Student: The target is ribonuclease P protein component 4 from a Candidatus Bathyarchaeota archaeon: MGGKLFKEIATEIIRDLLNRAEKIIKEDKDLSLAKRYAKLALDISTKCRIKLSYVSPHIICKKCETIMIPGKTCTIRIRSKRFKHLVITCLVCGRKIRKPVIY

The starting binder is an antibody Fv, with heavy (HC) and light (LC) chains each numbered sequentially: VH: QVQLVQSGAEVKKPGASVKVSCKASGYTFTLLLMHWVRQAPGQGLEWIGKIMPLKGDTHFNQKFEDRATLTVDRSTSTVYMELSSLRSEDTAVYYCAKLLPELRLYWGQGTTVTVSS VL: DIQMTQSPSSLSASVGDRVTITCRTSGNEDDDLAWYQQKPGKAPKLLIYNTDSLEDAVPSRFSGSGSGTDYTLTISSLQPEDFATYYCQHLSEEPLTFGGGTKVEIK

Structure prediction before any mutation:
């Protein structure tokens, strides 16, 4: 009971931080501040054992901790060679993230 | 509106070091990934390495790991490439290239480095 | 490392000719291939990115195609300003590698 309420509060904080980070990047503002918000959201998710994919559509580059915003901090492409998947390329550090496309 | 301006031509003797600067403009562009590439006279293009200006993290082509250094001065939005223990085969035009959306590179004007006895 | 084999290494052509340059890669699973034009004393100029996307202000006579290991740059009707050296380049992984170049000369 108490653990569920604590996770709900943590989830709302994570969403707010990621939405703030997204806004900063979309408005071409301080990328360093956006990274701090994304890192804090990651830290909270880890400590509270919340899987970010369940609470937010945002993707955070694990190498550089930058929130991935298409056209700003990342590029997304669909590839279908062996099987259909997304390739997300971080424009801040160059890391590629490959995710299968789920039917 | 995005500009990459490199420092001027350098003439060096074998065994010396050279430090080439690349100043970037545009807030988002100054923080995004930067590559360094060189081209010897009459030759193709060769990747030296990259720097993540926000954190200063670097990764180099194995060929250059022992001699190349990349650093950033965030207050001036300038990246520096240093190559030590120069040889005549290091004579080349050195380019900085900024990673842009859609996986494109925007190239600086180039810096000629000549290594001669 | 991804190896890039570009052919031909040089060619002679006349204004108005259709020119085809090929780039074969040892692996480029992301199709992140670019084509550059370079004239003497100048930095490389981007023509095509993402295999087949035309860069702004580049004439429509330039086109790119391919996937997997085989990529092509085509100039549909060669113009006097197109005599240059052309390079392919991938952004699929590090180290970044470039093709050896194709020098297009006037016949």
């Amino acid at each position: 009971m108490g653990g569920k309420l604590f996770k709900e509060i943590a989830t709302e904080i994570i969403r707010d931080l990621l939405n703030r980070a997204e806004k900063i990047i979309k408005e071409d503002k301080d990328l360093s501040l956006a990274k701090r918000y994304a890192k804090l959201a990651l830290d909270i998710s880890t400590k509270c054992r919340i899987k970010l994919s369940y609470v937010s559509p945002h993707i955070i580059c694990k190498k550089c901790e930058t929130i991935m915003i298409p056209g700003k901090t990342c590029t997304i492409r669909i590839r279908s060679k062996r099987f259909k998947h997304l390739v997300i390329t971080c424009l801040v550090c160059g890391r590629k993230i490959r995710k299968p496309v789920i039917y | 509106q995005v500009q990459l301006v490199q420092s001027g031509a350098e003439v060096k003797k074998p065994g010396a070091s050279v430090k080439v600067s690349c100043k970037a403009s545009g807030y988002t562009f100054t923080l995004l990934l930067m590559h360094w590439v060189r081209q010897a006279p009459g030759q193709g293009l060769e990747w030296i390495g990259k720097i993540m200006p926000l954190k200063g993290d670097t990764h180099f082509n194995q060929k250059f790991e022992d001699r190349a250094t990349l650093t950033v001065d965030r207050s001036t939005s300038t990246v520096y490439m240093e190559l030590s223990s120069l040889r005549s085969e290091d004579t080349a035009v050195y380019y900085c290239a900024k990673l842009l959306p859609e996986l494109r590179l925007y190239w600086g004007q180039g810096t000629t480095v000549t290594v001669s006895s | 490392d991804i190896q890039m084999t570009q052919s031909p290494s040089s060619l002679s052509a006349s204004v108005g000719d259709r020119v085809t340059i090929t780039c074969r890669t040892s692996g480029n699973e992301d199709d992140d291939l670019a084509w550059y034009q370079q004239k003497p004393g100048k930095a490389p100029k981007l023509l095509i990115y993402n295999t087949d996307s035309l860069e702004d202000a580049v004439p429509s006579r330039f086109s790119g195609s391919g996937s997997g290991t085989d990529y092509t740059l085509t100039i549909s009707s060669l113009q006097p300003e197109d005599f240059a050296t052309y390079y392919c380049q991938h952004l699929s992984e590090e180290p970044l590698t470039f093709g050896g170049g194709t020098k297009v000369e006037i016949k």

Where does it sit?

Tutor: Every structure and outcome here is computed, with nothing measured experimentally. HC loops cover the target's L91, V92 and C93 and reach its D28–K35 stretch. LC aspartates face the target's basic R77, R79, K81, K96 and R98.

Student: The first step combines HC P101L and L103R in CDR-H3. P101 rests on the target's G71 and L91, and L103 on its T75, R77 and T89. What happens to binding strength?

Tutor: Predicted strength drops sharply, and no reliable pose emerges. Arginine may be repelled by the target's R77, and losing proline may loosen the loop, but the effects can't be separated.

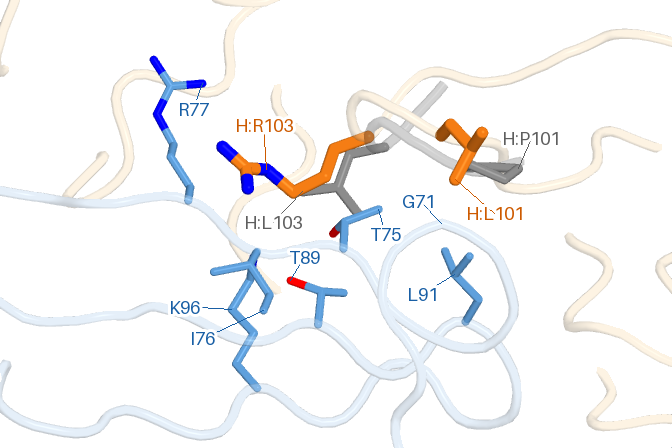
HC P101L and L103R near the target's G71, T75, R77, T89 and L91, with old side chains gray, new ones orange and target residues blue. Each close-up shows one of several predicted models, with close polar atoms joined by dashes; the discussion ignores those that don't recur across predictions.

Student: In CDR-H2, HC M52 lies against the target's C93. Does M52E make the association less stable?

Tutor: No, it is predicted to become more stable. E52 still touches C93 and adds a salt bridge to the target's K63, though HC L32 loses contact with target V92, and LC D30 packs less against target K96. The acid probably helps offset K63, which lies close to HC K50. This is now the best design so far.

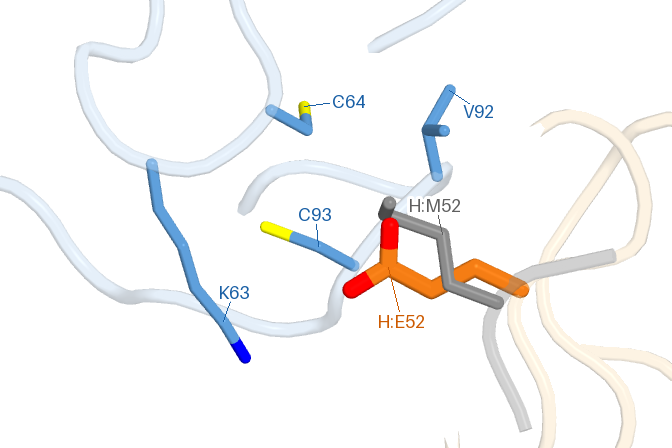
HC M52E beside the target's K63, C64, V92 and C93.

Student: HC L100 only grazes the target's L91, while HC L103 rests on its T75, R77 and T89. Do L100V and L103P give the target a stronger partner?

Tutor: No, a much weaker one is predicted, with no dependable placement. Proline could distort the backbone beside HC E102, which hydrogen-bonds to the target, though the valine may contribute too.

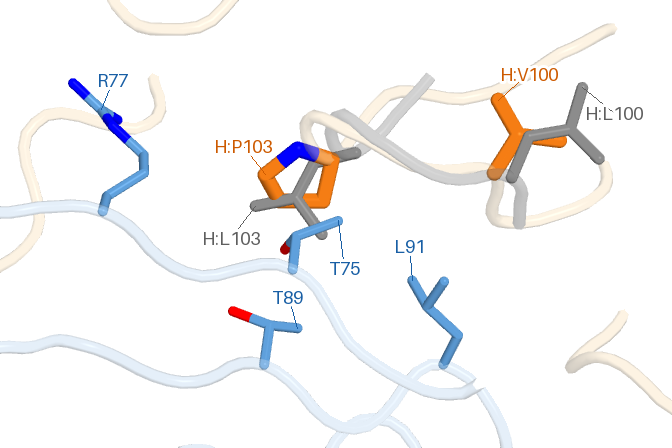
HC L100V and L103P with the target's T75, R77, T89 and L91.

Student: HC E52 pairs with the target's K63 and touches its C93. HC E102 makes backbone hydrogen bonds to the target's T75 and R77, and a salt bridge to R77. How do E52N and E102D affect binding?

Tutor: Computed strength falls steeply, leaving the pose uncertain. Asparagine lacks the charge and aspartate has less reach, so either charge pair might suffer.

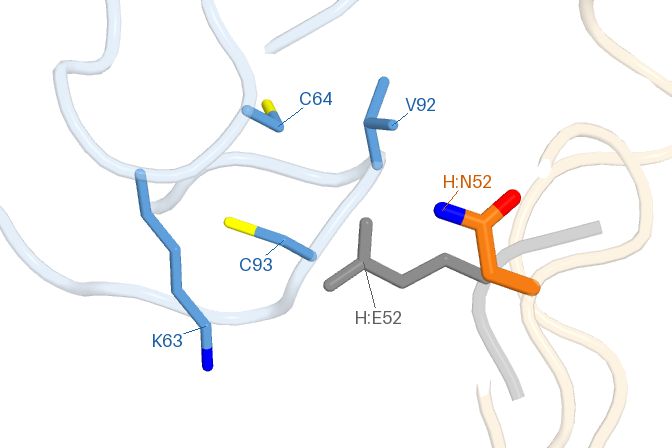
HC E52N near the target's K63, C64, V92 and C93.

Student: HC K50 hydrogen-bonds to the target's C93 backbone, near its K63, and HC P101 sits on its G71 and L91. Do K50R and P101V destabilize the complex?

Tutor: Yes, it is expected to be far less stable, with no trustworthy pose. Arginine adds bulk while keeping the positive charge near K63, and valine lacks proline's ring. Either could be responsible.

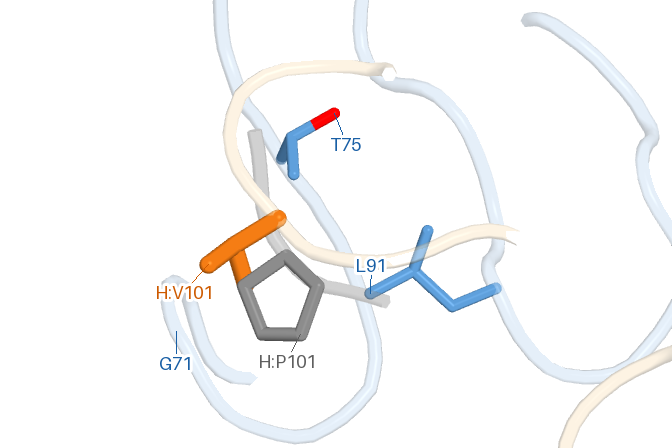
HC P101V with the target's G71, T75 and L91.

Student: HC E102 bonds with the target's T75 and R77, and HC L103 covers those residues and T89. Do E102I and L103D make a stronger partner?

Tutor: No, a far weaker one in the prediction, without a settled pose. Shifting the acid along by one position plausibly sacrifices both the salt bridge and leucine's nonpolar packing.

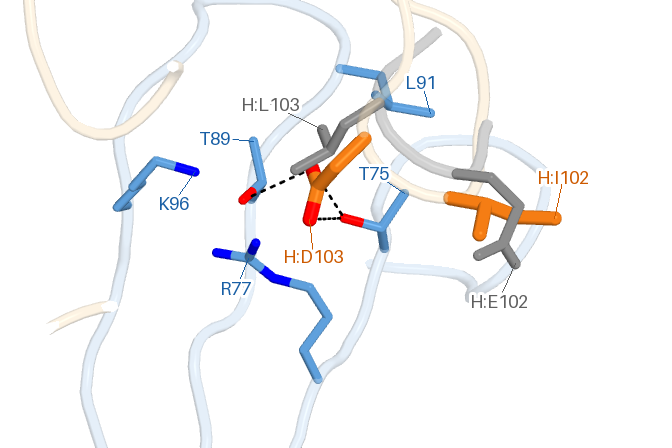
HC E102I and L103D near the target's T75, R77, T89, L91 and K96.

Student: What is the impact of HC E52W alone, replacing the glutamate that meets the target's K63 and C93?

Tutor: Predicted binding strength decreases greatly, and the binder finds no convincing position. Since uncharged methionine allows a pose, lost charge is unlikely to be the whole reason. The large, rigid ring probably fits poorly.

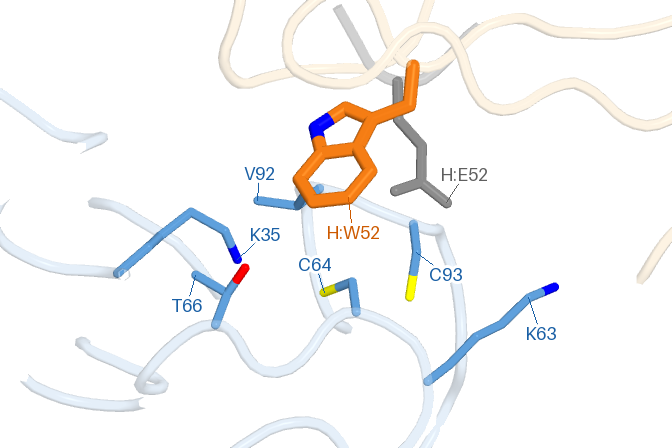
HC E52W among the target's K35, K63, C64, V92 and C93.

Student: HC L99 contacts the target's L91, and LC S92 just brushes its K96. Do L99I and S92I make the association less stable?

Tutor: No, modelled stability is about the same. I99 keeps the L91 contact, I92 leans on K96, and HC L32 and L54 reach target V92. However, HC Y27 loses its hydrogen bonds and LC D30 its salt bridge to K96. Gains and losses may cancel, and neither edit is kept.

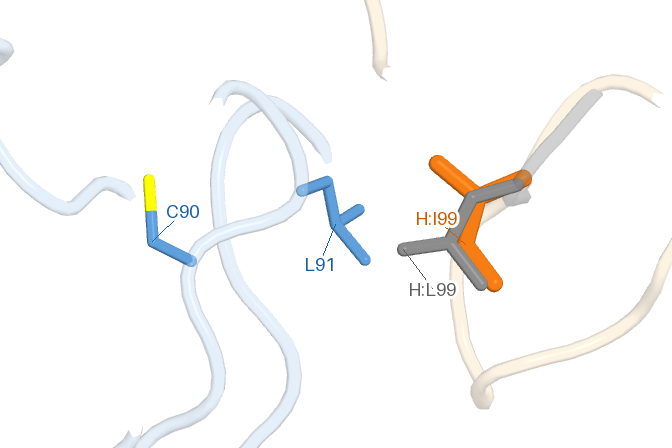
HC L99I beside the target's C90 and L91.

Student: HC Y27 lies along the target's D28, K29 and D30, hydrogen-bonding to that D30 and the target's L31 backbone. HC K50 bonds to the target's C93 backbone. Do Y27E and K50V yield a stronger partner?

Tutor: No, the computed partner is much weaker and can't be placed reliably. Glutamate would trade aromatic packing for a charge near two target aspartates, and valine's side chain can't hydrogen-bond. Either might matter.

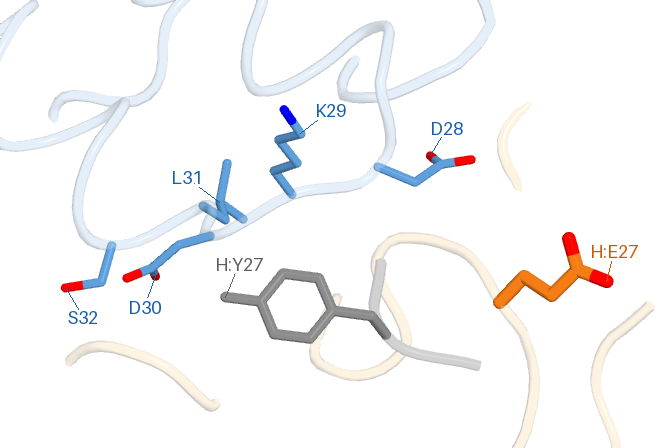
HC Y27E, laid onto the earlier design's pose, beside the target's D28–S32 stretch.

Student: HC L33 shares a backbone hydrogen bond with the target's L91 and nestles against its V92 and C93. What does L33F do to binding?

Tutor: It greatly reduces predicted strength, and no clear pose remains. Both residues are hydrophobic, so shape is the likely problem: the ring may push the paired backbones apart.

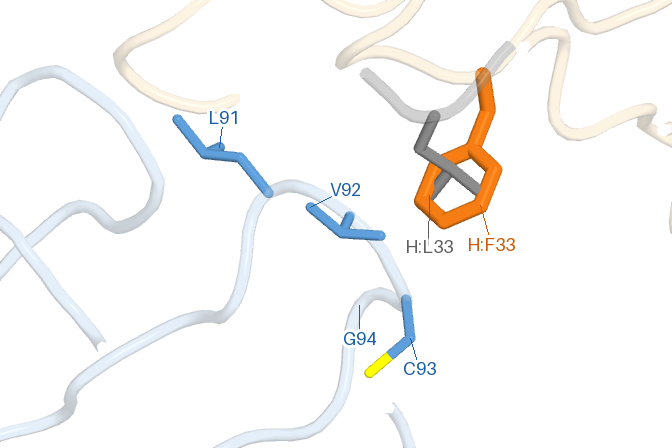
HC L33F with the target's L91, V92, C93 and G94.

Student: HC P101 touches the target's G71 and L91, and LC D32 forms salt bridges with its R79 and K96. Is the complex less stable with P101I and D32S?

Tutor: Yes, far less stable by prediction, and its arrangement is unresolved. Serine gives up a charge facing the basic patch, but losing the proline could also account for it.

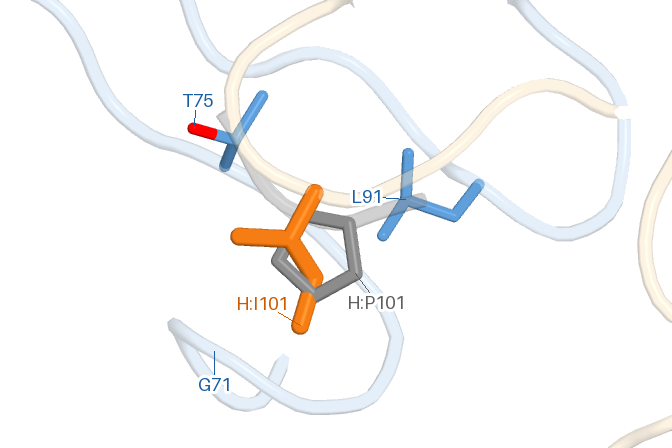
HC P101I near the target's G71, T75 and L91.

Student: HC L31 touches the target's own L31, while LC E93 has no lasting target contact. Do HC L31D and LC E93D offer a stronger partner?

Tutor: Yes, a stronger one is predicted, and it becomes the best design so far. HC D31 still touches target L31, and LC D93 makes no consistent contact. Framework residue HC R74 gains a salt bridge to target D30, while HC Y27 loses its hydrogen bonds and its hold on that residue. The new bridge may help, but HC D31 also puts a like charge near target D30, so the contacts explain the gain only partly.

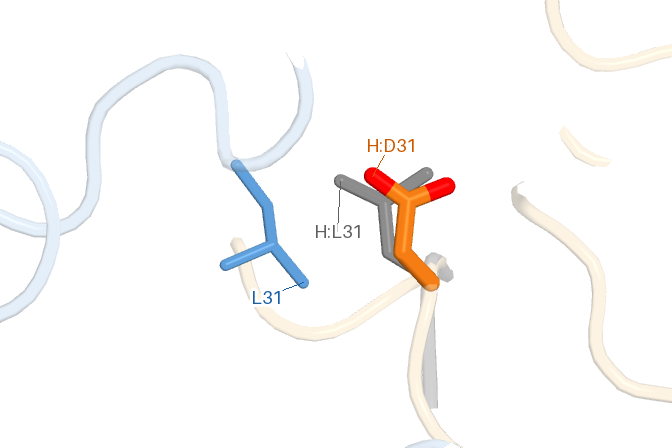
HC L31D beside the target's L31.

Student: HC E52 now rests on the target's V92 and C93, without the K63 salt bridge, and HC P101 on its G71 and L91. How do E52P and P101I change binding strength?

Tutor: Modelled strength decreases sharply. I101 keeps proline's contacts, but P52 scarcely reaches V92 and C93. Hydrogen bonds from HC T28 to target D28 and from LC N28 to target K81 also disappear. Thinner packing at 52 or altered loop shapes may be the cause.

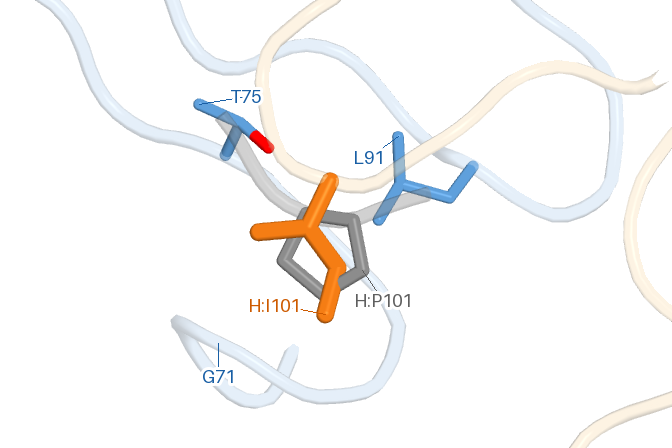
HC P101I with the target's G71, T75 and L91.

Student: HC L100 skims the target's L91, and LC P95 has no regular target contact. Do L100I and P95S make the association less stable?

Tutor: No, computed stability increases, making this the best design so far. Neither new residue adds a contact. Elsewhere, LC E29 meets target K81 and LC D93 meets target R95, while HC T28 and K50 lose hydrogen bonds and HC R74 its salt bridge. The loops may settle differently, but neither edit can be credited alone.

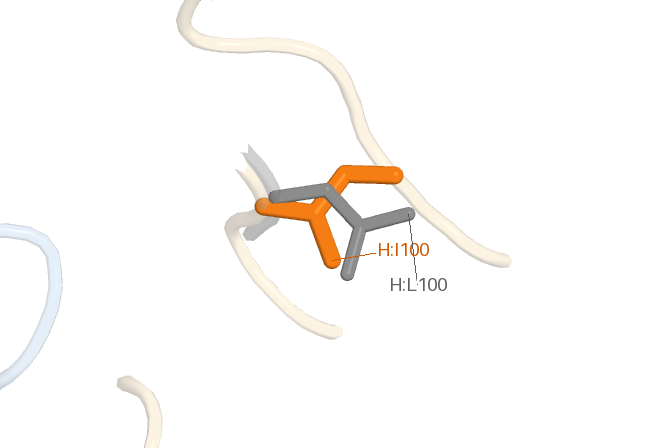
HC L100I, with no target residue close enough to be drawn.

Student: LC E29 lies against the target's K81. Does E29G give a stronger partner?

Tutor: No, a roughly equivalent one is predicted. Glycine loses that contact, while LC D30 gains a backbone hydrogen bond to target R79, perhaps compensating. The edit isn't carried forward.

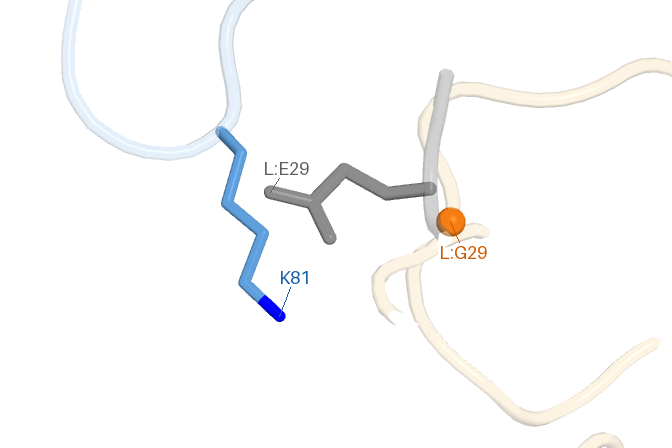
LC E29G next to the target's K81.

Student: Which design is best overall?

Tutor: The one carrying HC L31D, M52E and L100I with LC E93D and P95S. It has a confidently modelled interface and is predicted to bind far better than the start: VH: QVQLVQSGAEVKKPGASVKVSCKASGYTFTDLLMHWVRQAPGQGLEWIGKIEPLKGDTHFNQKFEDRATLTVDRSTSTVYMELSSLRSEDTAVYYCAKLIPELRLYWGQGTTVTVSS VL: DIQMTQSPSSLSASVGDRVTITCRTSGNEDDDLAWYQQKPGKAPKLLIYNTDSLEDAVPSRFSGSGSGTDYTLTISSLQPEDFATYYCQHLSDESLTFGGGTKVEIK

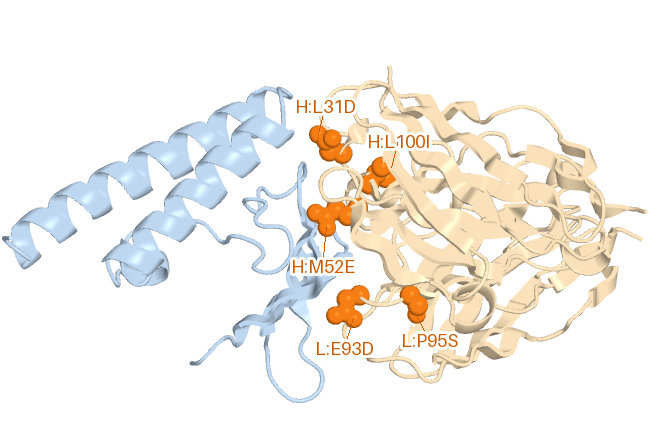
The whole final complex, with the target pale blue, the binder pale orange and side chains that differ from the start as orange spheres.

Student: What does this target want from a binder?

Tutor: The predictions favor close packing around the target's L91–C93, with leucine at HC 33, an aliphatic residue at HC 99 and glutamate at HC 52, although its salt bridge to target K63 doesn't persist. They favor keeping HC P101, E102 and L103 against the target's G71, L91, T75, R77 and T89, and HC Y27 by its D28 and K29, though these are only ever changed in paired edits. Acids at HC 102 and LC 30 and 32 suit the target's R77, R79 and R98.

Peripheral positions such as HC 31 and LC 29, 93 and 95 appear more forgiving. The clearest things to avoid are phenylalanine at HC 33 and tryptophan at HC 52, and every variant that alters HC 101–103 is also predicted to bind far more weakly.